Side-chain changes in a minibinder against a plant ACT domain protein

The target was an ACT domain-containing protein from the fabids, and its sequence may represent a single domain. The binding site combined an exposed β-strand edge with the face of a neighbouring helix.

Target sequence: MNLVKMVLLQVTVKTLKKGFLINVLLEKNSPGMLVSVLEAFEELGLDVLDARVSCEDSFQLEAVGRESHKNDSVDAQVVKQAVLQAIKKED

Starting binder, 68 residues: SIRFVFDGRESLAAYIYVVLRLIARSTEPSGRFILERRRGRRRRRATIRYRKRASGRLELTIRFENLN

Computed backbone of the complex, before any changes:
Amino acid sequence: MNLVKMVLLQVTVKTLKKGFLINVLLEKNSPGMLVSVLEAFEELGLDVLDARVSCEDSFQLEAVGRESHKNDSVDAQVVKQAVLQAIKKED
Amino acid sequence: SIRFVFDGRESLAAYIYVVLRLIARSTEPSGRFILERRRGRRRRRATIRYRKRASGRLELTIRFENLN
């Protein structure tokens, strides 16, 4: 069996003791992609602490963020959906 | 390193976009930008380090700090 798997987009959000670890792997990039994702975090009330980004033809992001005092009901799935929406919007 | 201090009327993301454009135009293979946003007594800093790989890939490390 010859299984060819193409990864066009991978978003994972892991709950940490003090926040979230967010990983994005997207096999495309646009000039506004990083900014769109960071704006999505701000809208959720996440304080991003660190981000590591690699971009050219693909977009890769690893970010650590925590809830600010604005919104205490954010969980990993809400974060994941916000990232997916930000990526979809930049399409 | 290059340092920008502003009154915080715009989002940090908007200024990060400006930094990305500066990096794209720069001939330096690596560097550091410091963005400080002030809004009243609240101060926030973003330290952006970049490296341009030989392939043309841009690598960034961004650290955010609350300074108050």
């Amino acid at each position: 069996m010859n299984l060819v798997k193409m990864v066009l987009l991978q978003v994972t959000v892991k709950t940490l003791k003090k926040g979230f670890l967010i990983n994005v792997l997207l096999e495309k990039n646009s000039p506004g992609m990083l900014v769109s994702v960071l704006e999505a975090f701000e809208e959720l009330g996440l304080d991003v602490l660190d981000a590591r980004v690699s971009c050219e033809d693909s977009f890769q992001l690893e970010a650590v963020g925590r809830e600010s005092h604005k919104n205490d009901s954010v969980d990993a799935q809400v974060v994941k959906q916000a990232v997916l929406q930000a990526i979809k919007k930049e399409d | 390193s290059i340092r920008f201090v502003f009154d915080g009327r715009e989002s940090l993301a908007a200024y990060i976009y400006v930094v990305l454009r500066l990096i794209a135009r720069s001939t330096e293979p690596s560097g550091r930008f410091i963005l400080e946003r002030r809004r009243g007594r609240r101060r926030r800093r973003a330290t952006i380090r970049y490296r341009k790989r030989a392939s043309g890939r841009l690598e960034l490390t961004i650290r955010f700090e609350n300074l108050n």

Nothing was tested at the bench, so all structures and effects on binding are a model's predictions.

At the start, the binder's fourth strand paired with the target's edge strand. Binder Leu58, Leu60, Ile62 and Phe64 made backbone hydrogen bonds to target Cys55, Val53, Ala51 and Leu49, respectively. On the binder's helix, Ala13 rested against target Glu39, and Tyr17 against target Pro31 and Val35. Each mutant was made from the working design, meaning the best sequence up to that point.

1. Y17F, L20K, S55N and R57L together were predicted to be very harmful. In the binder's helix, Tyr17 lost its hydroxyl, and a charge replaced Leu20, which had grazed target Leu34. Loop residue Ser55 had only brushed target Glu56, whereas Arg57 had made a hydrogen bond to target Ser54 that a leucine side chain cannot supply. The mutant could not be placed reliably on the target, and no single substitution could be blamed.

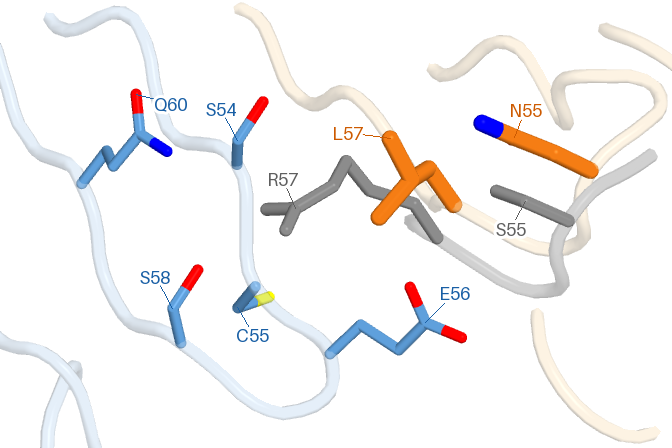
R57L and S55N near target Ser54, Cys55 and Glu56, with old side chains in gray, new ones in orange and target residues in blue. These views use one predicted model apiece and draw its polar contacts as dashes; the text counts only contacts that most of the models share.

2. L20I with L58G was predicted to be strongly harmful. The first put a branched side chain of the same size near target Leu34, and the second removed the side chain lying against target Cys55. Glycine can still pair through its backbone, but its flexibility may have loosened the fourth strand. No dependable pose emerged to check this.

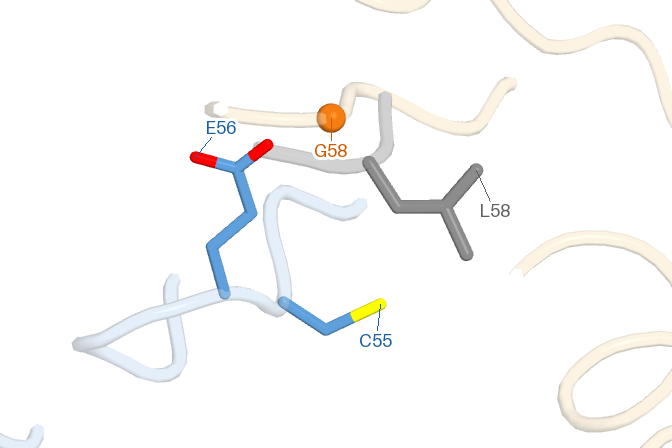
L58G beside target Cys55 and Glu56.

3. L58Y and I62F, both in the fourth strand, were predicted to be very harmful. They put aromatic rings at the positions paired with target Cys55 and Ala51. The rings may have been too bulky, although the binding geometry was too uncertain to show a clash.

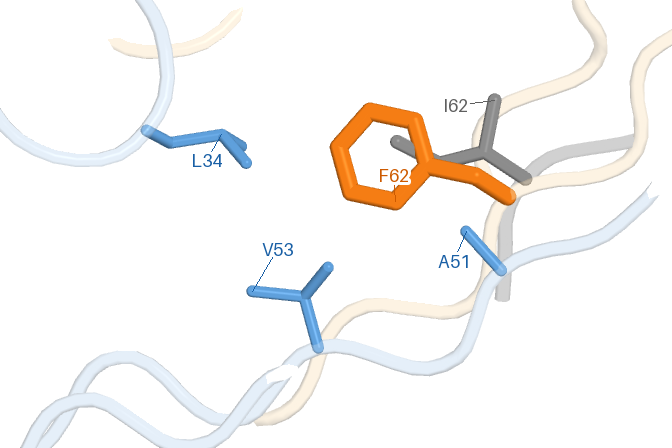
I62F with target Leu34, Ala51 and Val53.

4. The combination of S11A, Y17H, R37W and E59Q was predicted to be harmful. Only Tyr17 had been well engaged, covering target Pro31 and Val35. Binder Ser11 and Arg37 had skimmed target Glu42, and binder Glu59 the edge strand. A smaller, more polar histidine may have covered the nonpolar patch less well, but the complex was not modelled with confidence.

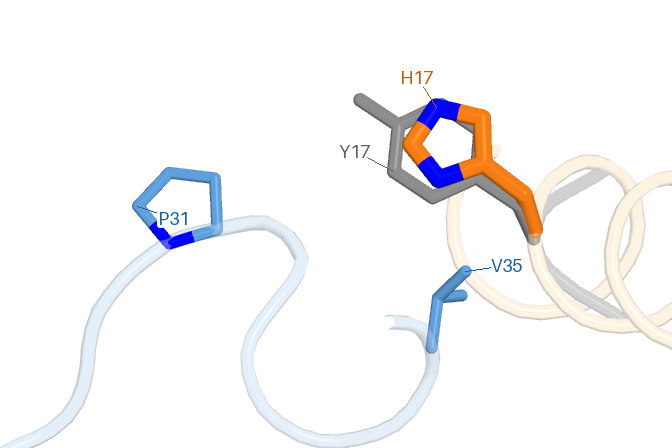
Y17H opposite target Pro31 and Val35.

5. Y17R alone was predicted to be helpful. The arginine gave up the tyrosine's contact with target Pro31, but still lay against Val35 and formed a salt bridge with Glu39, one turn further along the target helix. Its aliphatic stem and charged tip plausibly suited a hydrophobic patch bordered by an acid. This mutant became the working design.

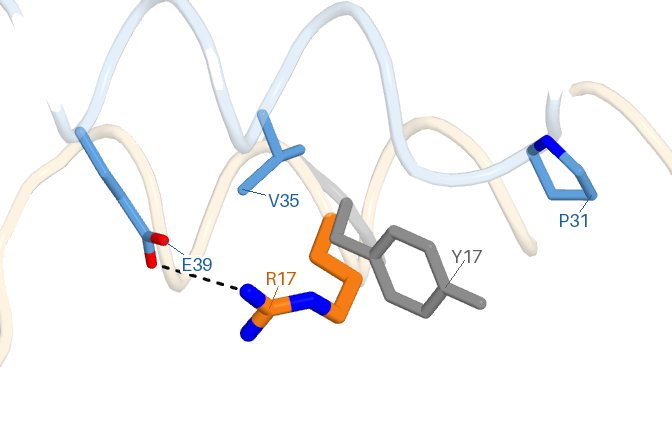
Y17R with target Pro31, Val35 and Glu39.

6. S11T, A13G, L20M and I62Q were jointly predicted to be severely harmful. In the working design, Ser11 hydrogen-bonded to target Glu42, while Ala13 and Leu20 sat against target Leu38 and Leu34. Glycine may have weakened the binder's helix, and glutamine may have brought an unsatisfied polar group into the hydrophobic region near target Ala51. Without a trustworthy pose, both remained conjecture.

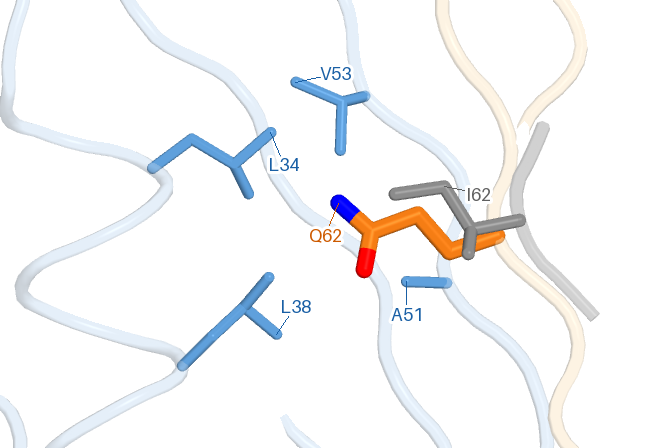
I62Q overlaid on the working design's pose, with target Leu34, Leu38, Ala51 and Val53.

7. On its own, L58T was predicted to be harmful. Threonine preserved the backbone hydrogen bond to target Cys55 but lost the leucine's packing against that residue. Since threonine is generally comfortable in a strand, the likely cost was the missing nonpolar reach. Backbone pairing appeared to be only part of what Leu58 supplied.

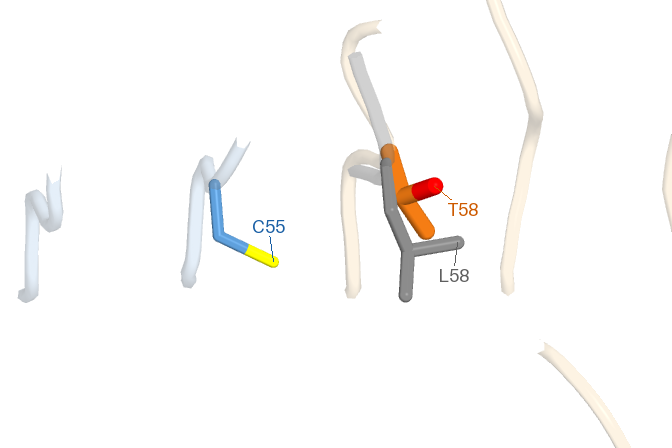
L58T next to target Cys55.

8. S11D with I62V was predicted to be very harmful. Aspartate put a negative charge where the loop serine had hydrogen-bonded to target Glu42, inviting repulsion. Valine shortened the binder side chain opposite target Ala51 and could have left a gap. Either might explain why the mutant found no well-defined position.

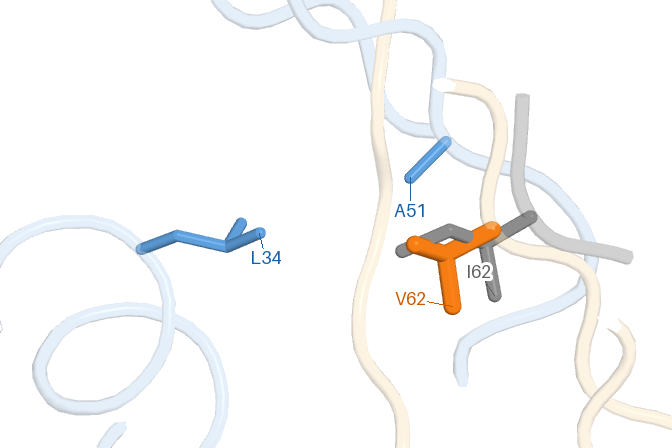
I62V overlaid on the working design's pose, near target Leu34 and Ala51.

9. R44Y plus L58V was predicted to be highly harmful. Arg44, in the binder's third strand, had hydrogen-bonded to the backbone of target Val48, while Leu58 covered target Cys55. The pair therefore altered contacts at both ends of the edge strand, which may be why no reliable complex was obtained.

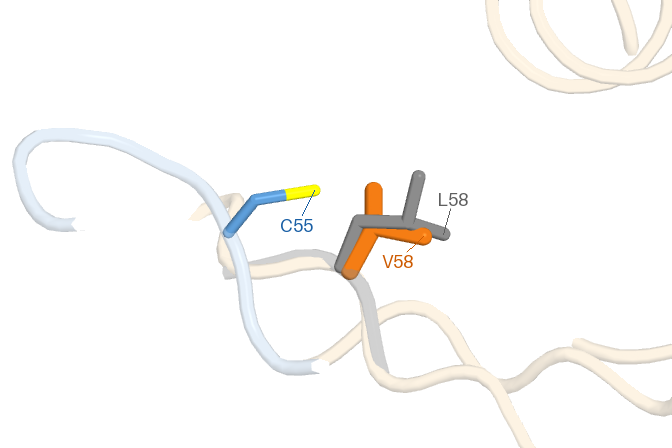
L58V beside target Cys55.

10. L12M and A24R, both in the binder's helix, were predicted to be helpful and were carried forward. Neither original residue had a persistent target contact. Met12 now just reached target Glu42, and Arg24 had no stable partner at this stage, so the contacts did little to explain the gain.

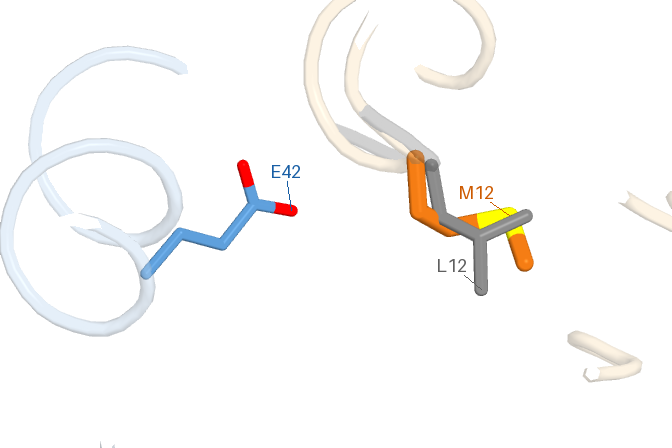
L12M near target Glu42.

11. L35V, E59D, T61R and R63P together were predicted to be helpful. In the fourth strand, Asp59 turned a glancing contact into a hydrogen bond with target Ser54. Pro63 gave up a salt bridge to target Asp50, but Arg61 took it over, lying against both Asp50 and target Arg52 despite the latter's like charge. Val35, in the binder's second strand, had no steady target partner. Elsewhere, Met12 gained a backbone hydrogen bond to target Glu42, and Arg44 settled against target Asp47. Better polar pairing along the strand was a plausible cause, though no substitution was isolated. All four entered the working design.

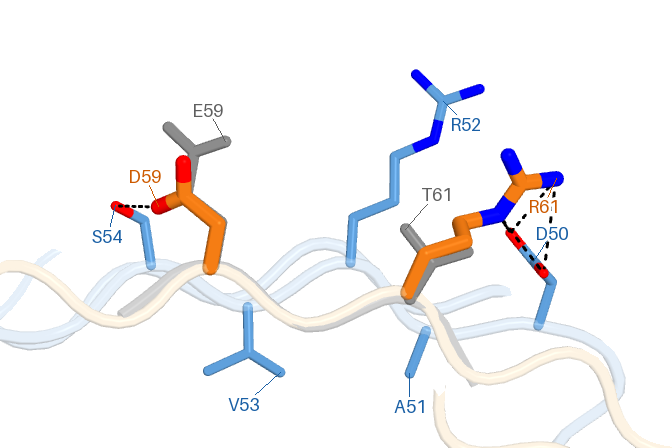
T61R and E59D along the target strand from Asp50 to Ser54.

12. R42M was predicted to be harmless, leaving the design about level. It removed a salt bridge between the binder's third strand and target Asp47, and methionine made no lasting contact in its place. That ion pair apparently contributed little. With nothing gained, the working design kept Arg42.

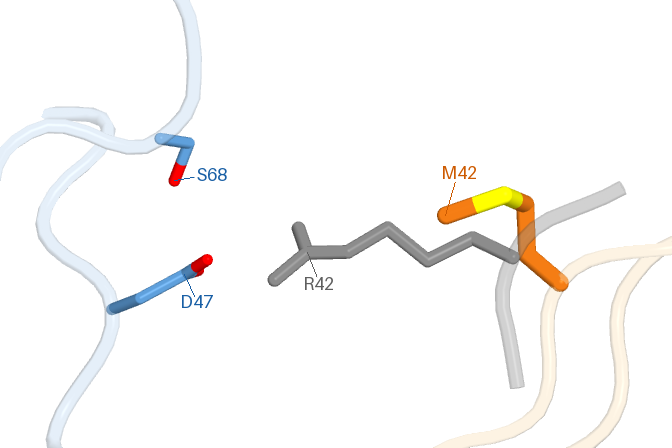
R42M with target Asp47 and Ser68.

13. L20Y combined with L58R was predicted to be very harmful. Tyr20 made fuller contact with target Leu34 than the leucine had. Arg58 held the backbone bond to target Cys55 but no longer packed against it. The same loss had accompanied L58T, which made position 58 the likelier cause without clearing the tyrosine.

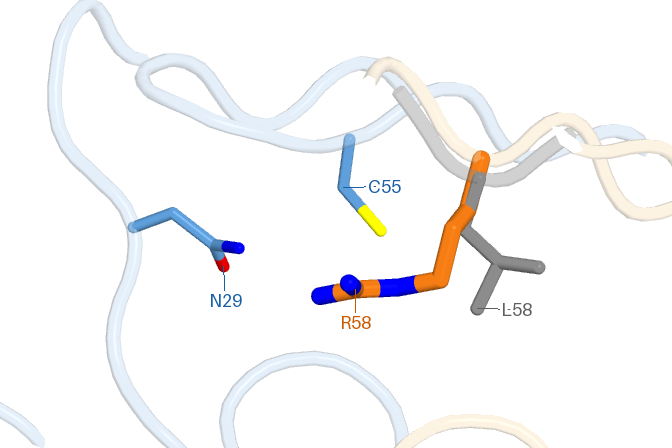
L58R near target Asn29 and Cys55.

14. R21D, in the binder's helix, was predicted to be helpful and was retained. Neither side chain had a steady contact with the target. Elsewhere, binder Ser11 gained a hydrogen bond to target Glu39, and Arg44 lost its packing against target Asp47. The benefit was presumably indirect, perhaps a small shift of the helix or less charge crowding in an arginine-rich binder.

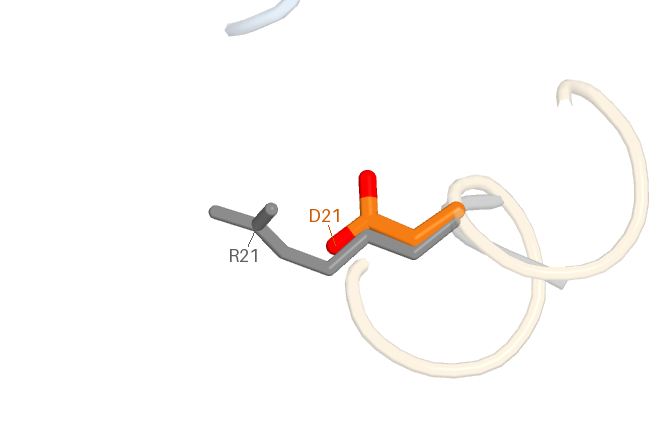
R21D, with no target residue close enough to be drawn.

15. I62M with F64N was predicted to be strongly harmful. Both positions had paired with the target backbone, and the Phe64 ring had also rested on target Val48 and Leu49. A small polar asparagine would hardly replace that ring, and methionine favors strands less than isoleucine does. The mutant's placement was too uncertain to confirm either idea.

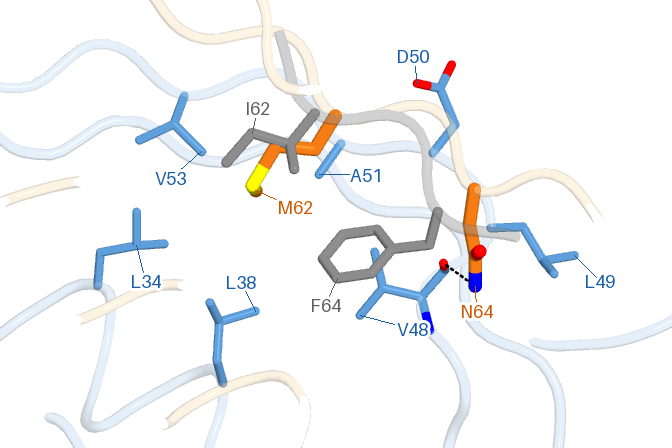
I62M and F64N with target Leu34, Leu38, Val48, Leu49 and Ala51.

16. The single substitution R42E was predicted to be very harmful. By now binder Arg42 had no stable target contact, and the glutamate made none either. The interface nevertheless rearranged: binder Ser11, Ala13 and Arg44 lost contacts with target Glu39, Leu38 and Val48, respectively, while binder Ile16, Arg57 and Phe64 gained packing against target Leu34, Ser54 and Leu38. Because neutral methionine had been tolerated, the added negative charge was the likelier problem, possibly through repulsion from target Asp47.

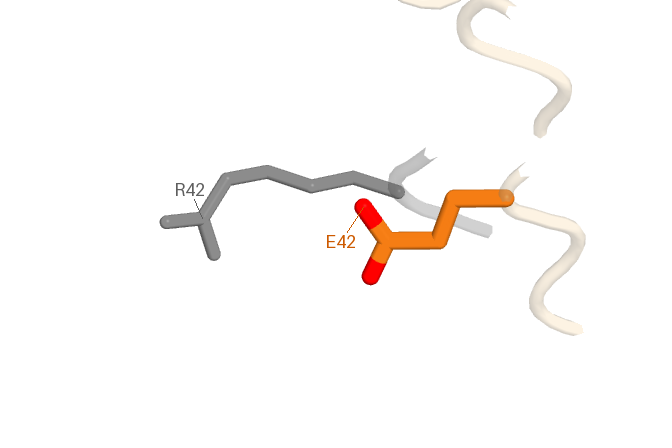
R42E with the earlier binder overlaid on the new pose, and no target residue close enough to be drawn.

17. R17Y, R44Y, R57N and R61W together were predicted to be severely harmful. Tyr17 still touched target Val35, and Asn57 preserved the contacts with target Ser54 and Glu56. However, Tyr44 lost the hydrogen bond to the backbone of target Val48, and Trp61 exchanged the salt bridge with target Asp50 for a hydrogen bond. Binder Ser11 and Ile16 also parted from target Glu39 and Leu38. Any of these losses could have contributed.

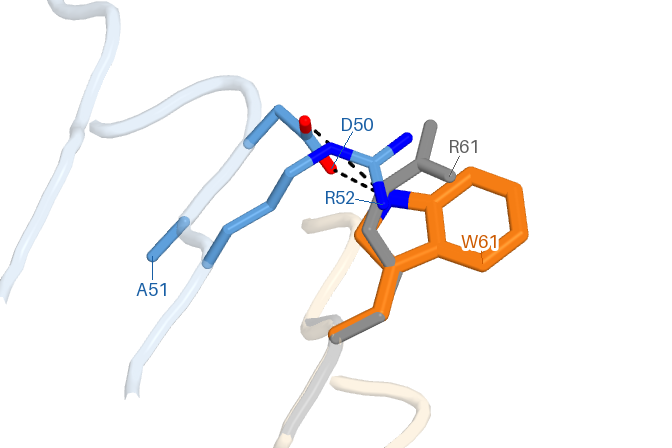
R61W across from target Asp50, Ala51 and Arg52.

The best design was mutant 14, which carried L12M, Y17R, R21D, A24R, L35V, E59D, T61R and R63P. It was predicted to be far better than the start, with a confidently modelled interface. In that model Arg17 still lay against target Val35, though without its earlier salt bridge, and Arg24 both rested on target Pro31 and hydrogen-bonded to its backbone.

Final binder: SIRFVFDGRESMAAYIRVVLDLIRRSTEPSGRFIVERRRGRRRRRATIRYRKRASGRLDLRIPFENLN

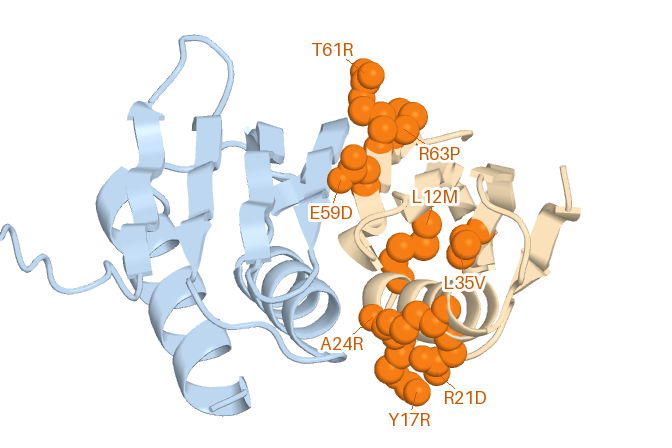
The whole final complex, with the target in pale blue, the binder in pale orange and side chains that differ from the start as orange spheres.

Against this target, the predictions favored a binder strand paired along the edge from Leu49 to Cys55, with hydrophobic side chains at binder Leu58, Leu60, Ile62 and Phe64. The evidence was clearest for Leu58, since Ile62 and Phe64 changed only alongside other residues and Leu60 was never varied. Between them, the favored design had polar partners: Asp59 for target Ser54 and Arg61 for target Asp50. Binder Arg44 and Arg57 added hydrogen bonds at either end.

Facing the target helix, the favored design used Ala13 and Ile16 to cover target Leu38, Ser11 to hydrogen-bond near the acidic residues, and arginines at 17 and 24 to meet target Val35 and Pro31. The predictions argued against losing the leucine's packing at binder position 58 or placing an acid at binder position 42, although an acid was beneficial at position 21. Less directly, they discouraged replacing Arg44 or changing the size and polarity of Ile62 and Phe64.